The target is the nucleoside-triphosphatase Igag_0020 from Ignisphaera.

Target sequence: MIVVITGRPGVGKSTVFNRVVSRLKDLGLKIYGFYCPEVREGSRRIGFKIIDIHTNDQGWLAISMDKAIQMGFNRYSKRIGRYFVVYDEAKTIGINALRRIYSDPNGILGIDEIGPMELSIDELRKEIISAIMKSNKAILVVHRNLSDRDIIDIFKRRNALFYTVLESNREFIHDEIVKMFVNISTM

Starting minibinder: MDFDFFLYLDALERVADFLRRRFPVSVSAVLPDSGRLIPVFRGRGMTARRSRRFSRIFARLMRRELRR

The two are predicted to dock like this:
């Protein structure tokens, strides 16, 4: 079963994802994968981290161009909008996080977010695809502009279930999603 | 293809909100191999007959939203 969380930028997709993951962990279920929180200095977003859900190992996914210059850090793998993707850190943290699902097939794969920055790293993209294909259960936050044909084809073949986060449902939609994982687990 | 897919998701977002406000019904969508979104309706007292009724309402509202 693949559950996909969608919605407009800033609507609360990551909050919903975190609530679901927290509830599933409280129920004794194992979650493997990564999430990518924004990093701010005051009100200004300076980048994104990548964090292993299981170990809390973390690194940079992306750094704003202004902040990269200020830190004296000018080496980049790829520019995405106003960010530079930190290729080696993001690859290492992300791949290690995803590979944990292979040794625990009863675990739940969790990814927040499958988006342009994560998919720009070829080795990480390949591991995302492999982890989704090999997982029995997944909860995935997907960027609304996802265009990756291999990932979309997996969602079609696996009959992925889409939950759209709205301002009107973001306070309770996590309860609906959790029920999908609990009901399947008890059967 | 990708543009059409996310147009469906945007319309779904608006239709789901409309249905939840007017009826005690939660809506999600399944993306089958055909590529056409299939609504899943949940709520107290949901029956096959009620689910078919909501499916017809959903299809009408989706057609309207996709023209916007």
């Amino acid at each position: 079963m693949i559950v996909v969380i969608t919605g407009r930028p800033g609507v609360g997709k990551s909050t919903v994802f975190n609530r679901v993951v927290s509830r599933l962990k409280d129920l004794g279920l194992k979650i493997y994968g990564f999430y990518c929180p924004e990093v701010r200095e005051g009100s200004r977003r300076i980048g994104f981290k990548i964090i292993d859900i299981h170990t809390n190992d973390q690194g940079w996914l992306a750094i704003s161009m202004d902040k990269a210059i200020q830190m004296g850090f000018n080496r980049y793998s790829k520019r995405i909008g106003r960010y530079f993707v930190v290729y080696d850190e993001a690859k290492t943290i992300g791949i290690n996080a995803l590979r944990r699902i292979y040794s625990d097939p009863n675990g739940i794969l969790g990814i927040d977010e499958i988006g342009p920055m994560e998919l720009s790293i070829d080795e990480l993209r390949k591991e995302i695809i492999s982890a989704i294909m090999k997982s029995n259960k997944a909860i995935l936050v997907v960027h609304r502009n996802l265009s990756d044909r291999d990932i979309i084809d997996i969602f079609k073949r696996r009959n992925a279930l889409f939950y759209t986060v709205l301002e009107s449902n973001r306070e309770f939609i996590h309860d609906e999603i959790v029920k999908m994982f609990v009901n399947i687990s008890t059967m | 293809m990708d543009f059409d897919f996310f147009l469906y998701l945007d319309a779904l977002e608006r239709v789901a909100d409309f249905l939840r406000r007017r009826f005690p019904v939660s809506v999600s969508a399944v993306l089958p191999d055909s590529g056409r979104l299939i609504p899943v309706f949940r709520g107290r007292g949901m029956t096959a007959r009620r689910s078919r009724r909501f499916s017809r309402i959903f299809a009408r509202l989706m057609r309207r939203e996709l023209r916007r």

All structures and binding outcomes described here are computed, and none has been measured.

## Design 1: L31→S

The binder's loop residue L31 rests against target F155, K156 and F162 and forms a backbone hydrogen bond with A160. Carrying L31→S, the modelled complex appears less stable than the baseline, the best design so far, which here is the starting sequence. No reliable binding pose emerges. Serine is probably too small and polar to cover this largely hydrophobic patch.

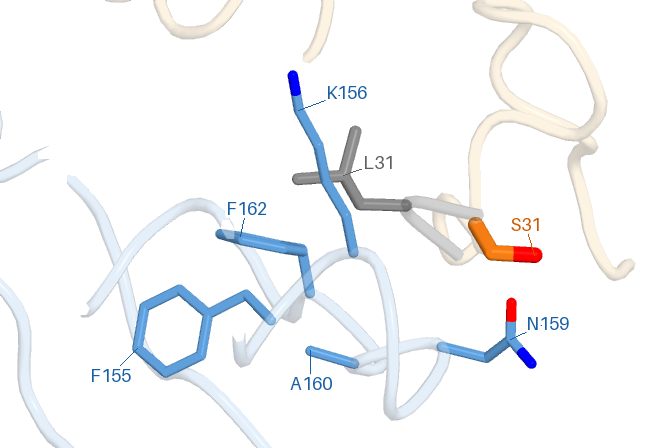
L31→S laid onto the baseline pose, with the old side chain gray, the new one orange and target F155, K156 and F162 among the residues in blue. Each close-up shows one of several predicted models, with close polar atoms joined by dashes; the text follows the consensus of the predictions, so the two can differ.

## Design 2: S28→M

S28, in the binder's first strand, lies against target Y163. With S28→M, no change in binding is predicted, and the baseline stands. The pose shifts as methionine reaches target N169, I173 and E176. Neighbouring binder residues gain contacts while the first helix loses some, so the effects may cancel.

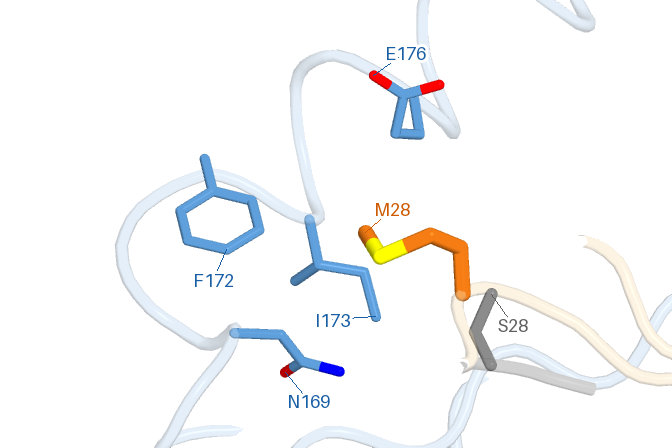
S28→M near target N169, I173 and E176, with the old binder laid onto the new pose.

## Design 3: S28→V

The same serine beside target Y163 now becomes valine. Against the baseline, predicted binding is weaker. The variant finds no dependable pose. Since the larger methionine is tolerated, branching close to the backbone is a likelier obstacle than size alone.

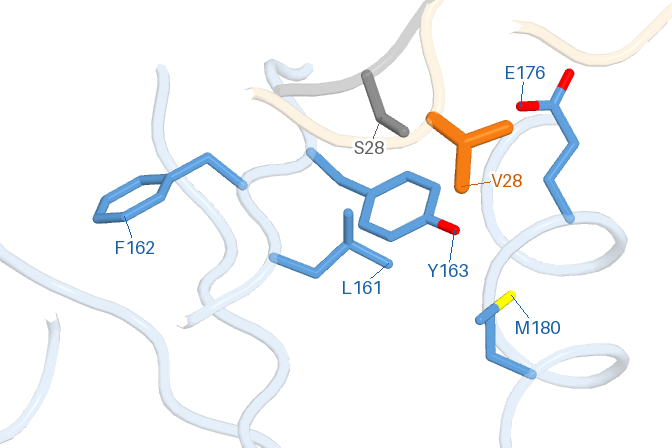
S28→V laid onto the baseline pose, near target L161, Y163 and E176.

## Design 4: S28→D

This swap replaces the binder's neutral contact with target Y163 by an acid. The takeaway for S28→D is that computed binding deteriorates, so serine stays. The binder's placement is uncertain, but partly burying a charge may be costly here.

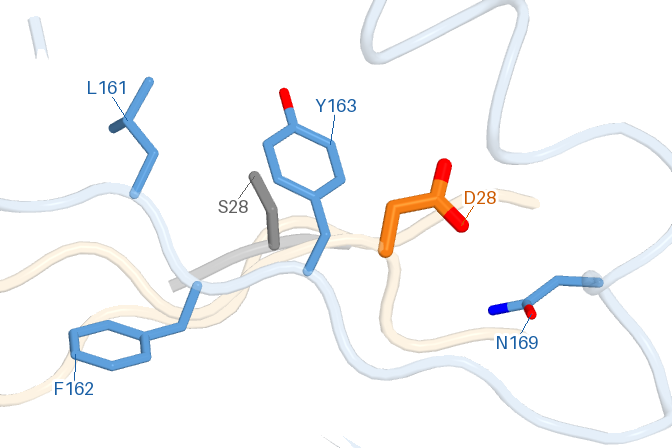
S28→D with target L161, F162, Y163 and N169.

## Design 5: A29→E

Binder A29 pairs with target F162 through a backbone hydrogen bond between strands. Should the binder carry A29→E, its affinity is expected to fall. No convincing pose results, perhaps because a long, charged side chain is hard to accommodate where the strands meet.

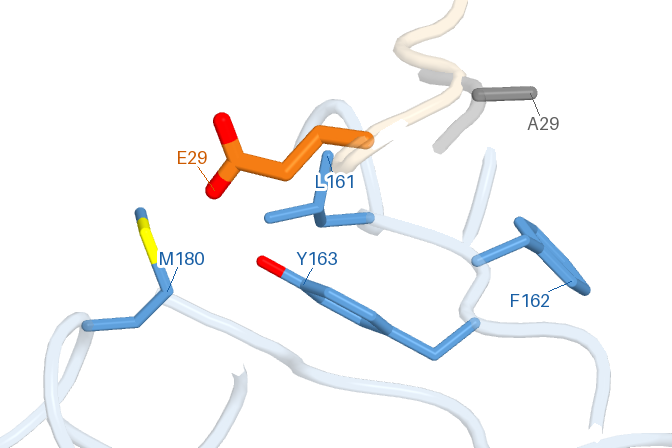
A29→E laid onto the baseline pose, beside target L161, F162 and Y163.

## Design 6: L9→I

L9, in the binder's first helix, touches target F162. With L9→I, the modelled complex appears far more stable and becomes the baseline. Isoleucine keeps F162 and adds target T6. Binder F3 gains target I152 and K156, and binder F5 gains V142, although E13 loses target L166. The altered branching probably seats the helix more snugly on this hydrophobic surface.

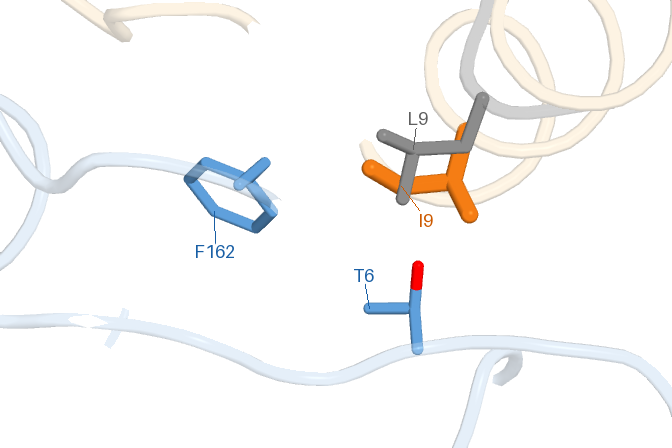
L9→I with target T6 and F162.

## Design 7: D17→R

Farther along that helix, binder D17 lies against target L166. D17→R makes a far worse binder in the prediction, with no trustworthy pose. A plausible cause is that a long, positive side chain replaces a short, negative one near target R8.

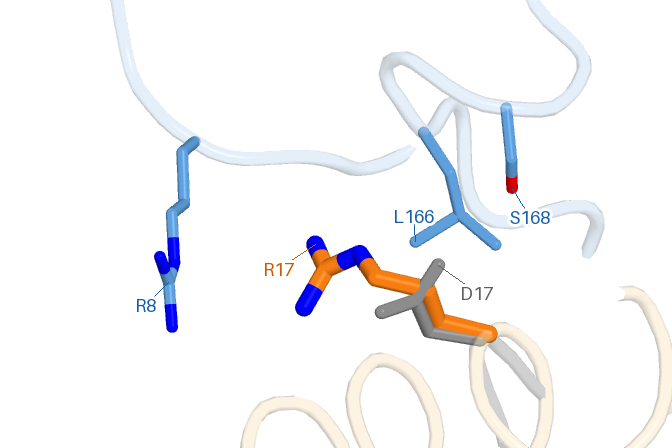
D17→R laid onto the baseline pose, near target R8, L166 and S168.

## Design 8: F5→D

Binder F5, early in the first helix, nestles among target V142, R144, L146, I152 and F162. Compared with the baseline, F5→D is predicted to bind far more weakly. The complex has no well-defined arrangement. Aspartate presumably leaves this mostly nonpolar pocket unfilled and pays a penalty for shedding water.

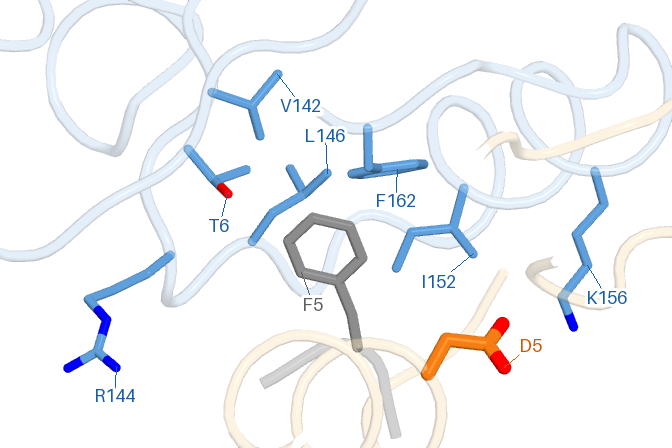
F5→D laid onto the baseline pose, among target V142, L146, I152 and F162.

## Design 9: F3→Q

F3, in the binder's opening loop, leans on target I152 and K156. The result for F3→Q is poorer computed binding. Glutamine makes no lasting contact with the target, suggesting that the ring supplies useful nonpolar packing even from a loop.

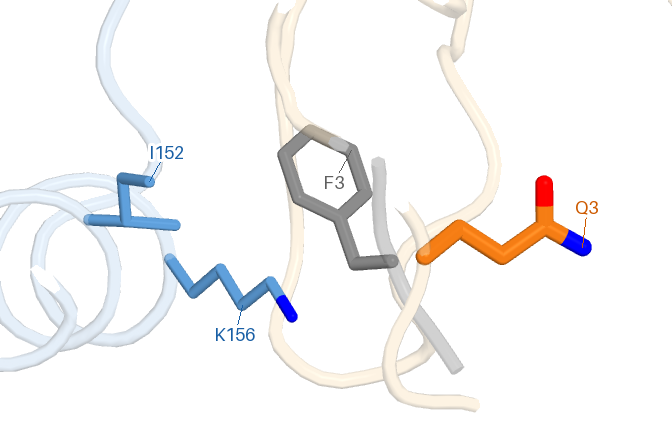
F3→Q with target I152 and K156.

## Design 10: R20→L

R20, in the binder's first helix, contacts target F172. Should the binder carry R20→L, its predicted affinity rises sharply, and this swap joins the baseline. Leucine fits against target S168, N169 and F172, while the distant binder D2 gains a salt bridge with target R149. A compact hydrophobic side chain seems to suit this target loop better than a flexible, charged one.

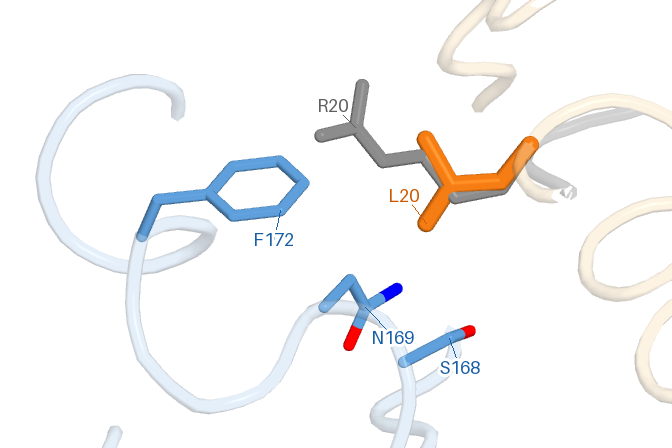
R20→L with target S168, N169 and F172.

## Design 11: D17→R with L20 present

In the current baseline, binder D17 touches target L166 and hydrogen-bonds to S168. Carrying D17→R, the modelled complex appears far less stable. Arginine loses both contacts and sits close to target R8, and binder D10 loses its salt bridge with R8. Charge repulsion would account for the result in both backgrounds.

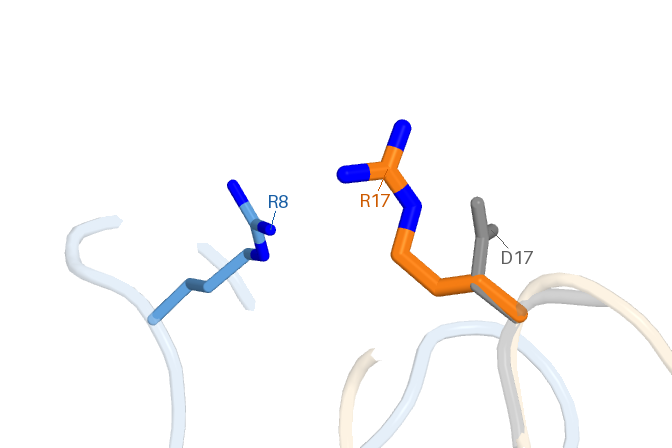
D17→R near target R8, with the old binder laid onto the new pose.

## Design 12: F6→K

F6, in the binder's first helix, lies along target R144 and N145. F6→K gives a better predicted binder and is carried forward. Lysine keeps the N145 contact but brings a like charge near R144. Binder E13 gains packing against target R8, while D10 loses its bridge to that residue. Lysine may suit this polar edge, but the contacts do not clearly explain the gain.

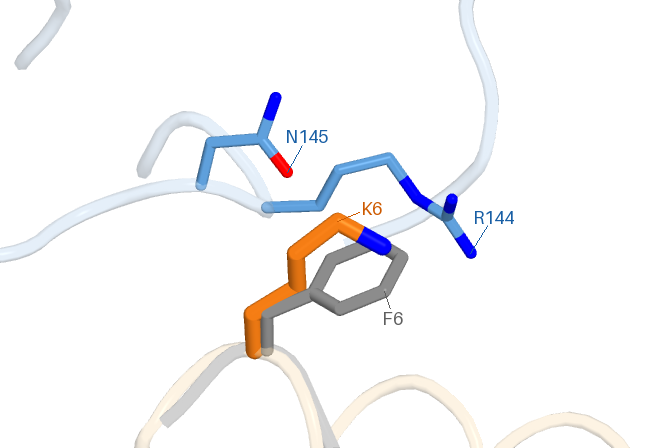
F6→K with target R144 and N145.

## Design 13: R42→K

R42, in the binder's second strand, rests on target Y163 and E176. Set against the baseline, R42→K is equivalent in predicted binding and is not adopted. Lysine only grazes target M180, which suggests that the arginine's contacts contribute little.

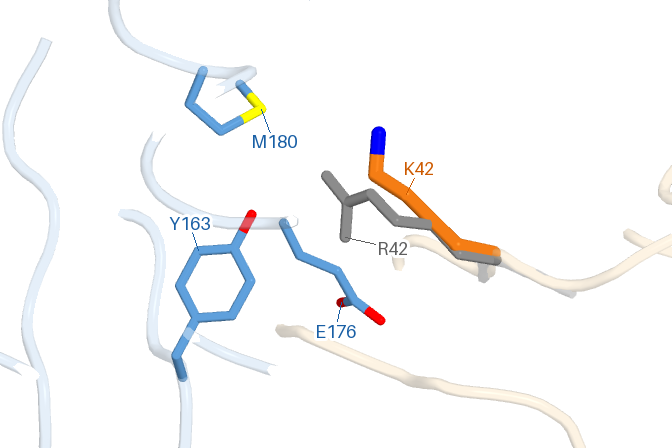
R42→K with target Y163, E176 and M180.

## Design 14: S26→N

S26, in the binder's first strand, hydrogen-bonds to target E176. For S26→N, computed binding holds steady, and the baseline is unchanged. Asparagine instead touches target F172, and binder R42 loses its E176 contact. The new packing may offset these losses.

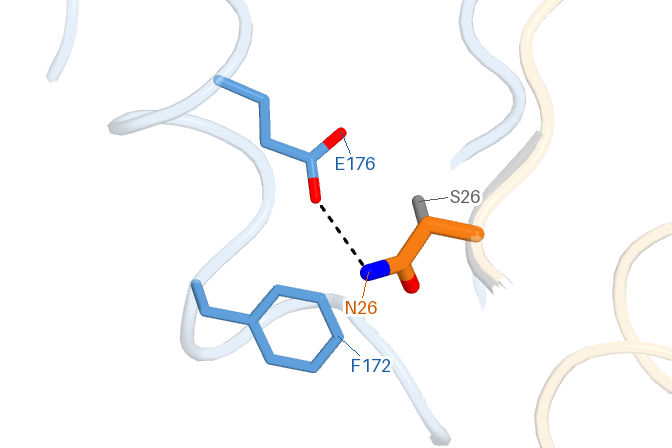
S26→N with target F172 and E176.

## Design 15: P32→R

The binder's loop residue P32 only brushes target K156 and N159. Should the binder carry P32→R, its affinity is expected to stay level, so proline remains. Arginine makes equally faint contact, consistent with a peripheral position.

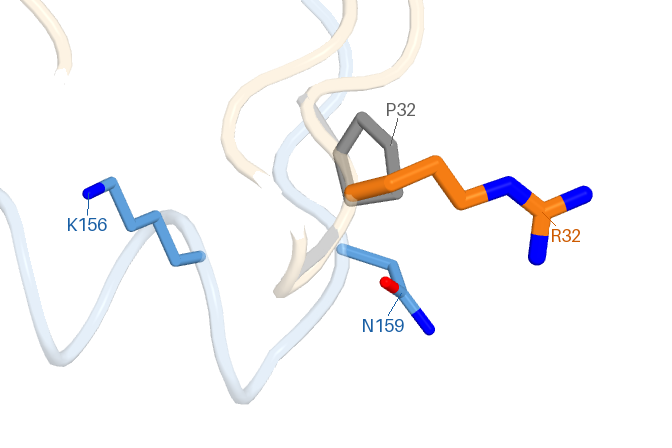
P32→R with target K156 and N159.

## Design 16: E13→D

E13, in the binder's first helix, forms salt bridges with target R8 and R144. With E13→D, the modelled complex appears as stable as the baseline, which is retained. The shorter acid loses R8 but keeps R144, hydrogen-bonds to target T164 and touches L166. Binder L12 also reaches T164, and K6 no longer sits close to R144. These changes plausibly make up for the lost bridge.

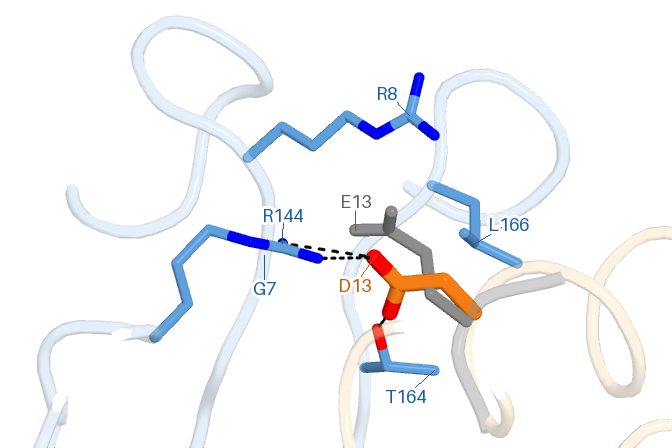
E13→D with target R8, R144, T164 and L166.

## Design 17: A16→H

A16, on the same binder helix, makes only marginal contact with target T164 and L166. A16→H yields a far worse predicted binder. Histidine hydrogen-bonds to T164 and binder S28 gains target L161, but binder D17, L20 and R42 lose their contacts with target S168, F172 and E176, respectively. The bulky ring probably nudges the helix away from the target.

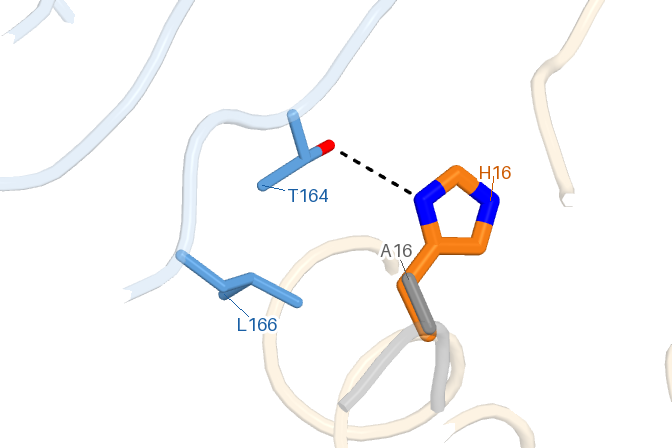
A16→H with target T164 and L166.

## What the target favors

Design 12 ranks best overall. It combines L9→I, R20→L and F6→K and is predicted to bind far better than the starting minibinder, with a confidently modelled interface.

Final sequence: MDFDFKLYIDALERVADFLLRRFPVSVSAVLPDSGRLIPVFRGRGMTARRSRRFSRIFARLMRRELRR

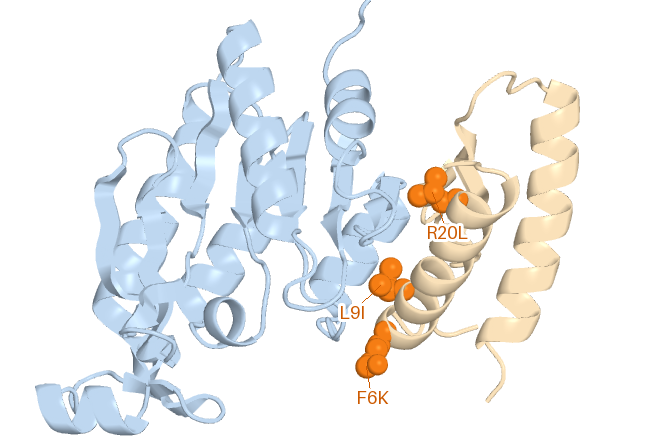
The final complex, with the target pale blue, the binder pale orange and the side chains from F6→K, L9→I and R20→L as orange spheres.

The predictions favor hydrophobic side chains on and around target F162: phenylalanine at binder positions 3 and 5, isoleucine over leucine at 9, and leucine at 31. Leucine at 20 covers a second site at target F172. Between these sites, binder D10 and E13 offer acids to the basic patch of target R8 and R144, with either acid serving at 13, while D17 hydrogen-bonds to target S168. Lysine is preferred to phenylalanine at 6, for unclear reasons. Binder A29, L31 and D33 add backbone hydrogen bonds to target F162, A160 and K156.

The predictions disfavor polar replacements at binder positions 3, 5 and 31, arginine at 17, a bulky ring at 16, valine or aspartate at 28, and glutamate at 29. Positions 26, 32 and 42 tolerate the swaps tried, as 28 tolerates methionine, but with no predicted gain.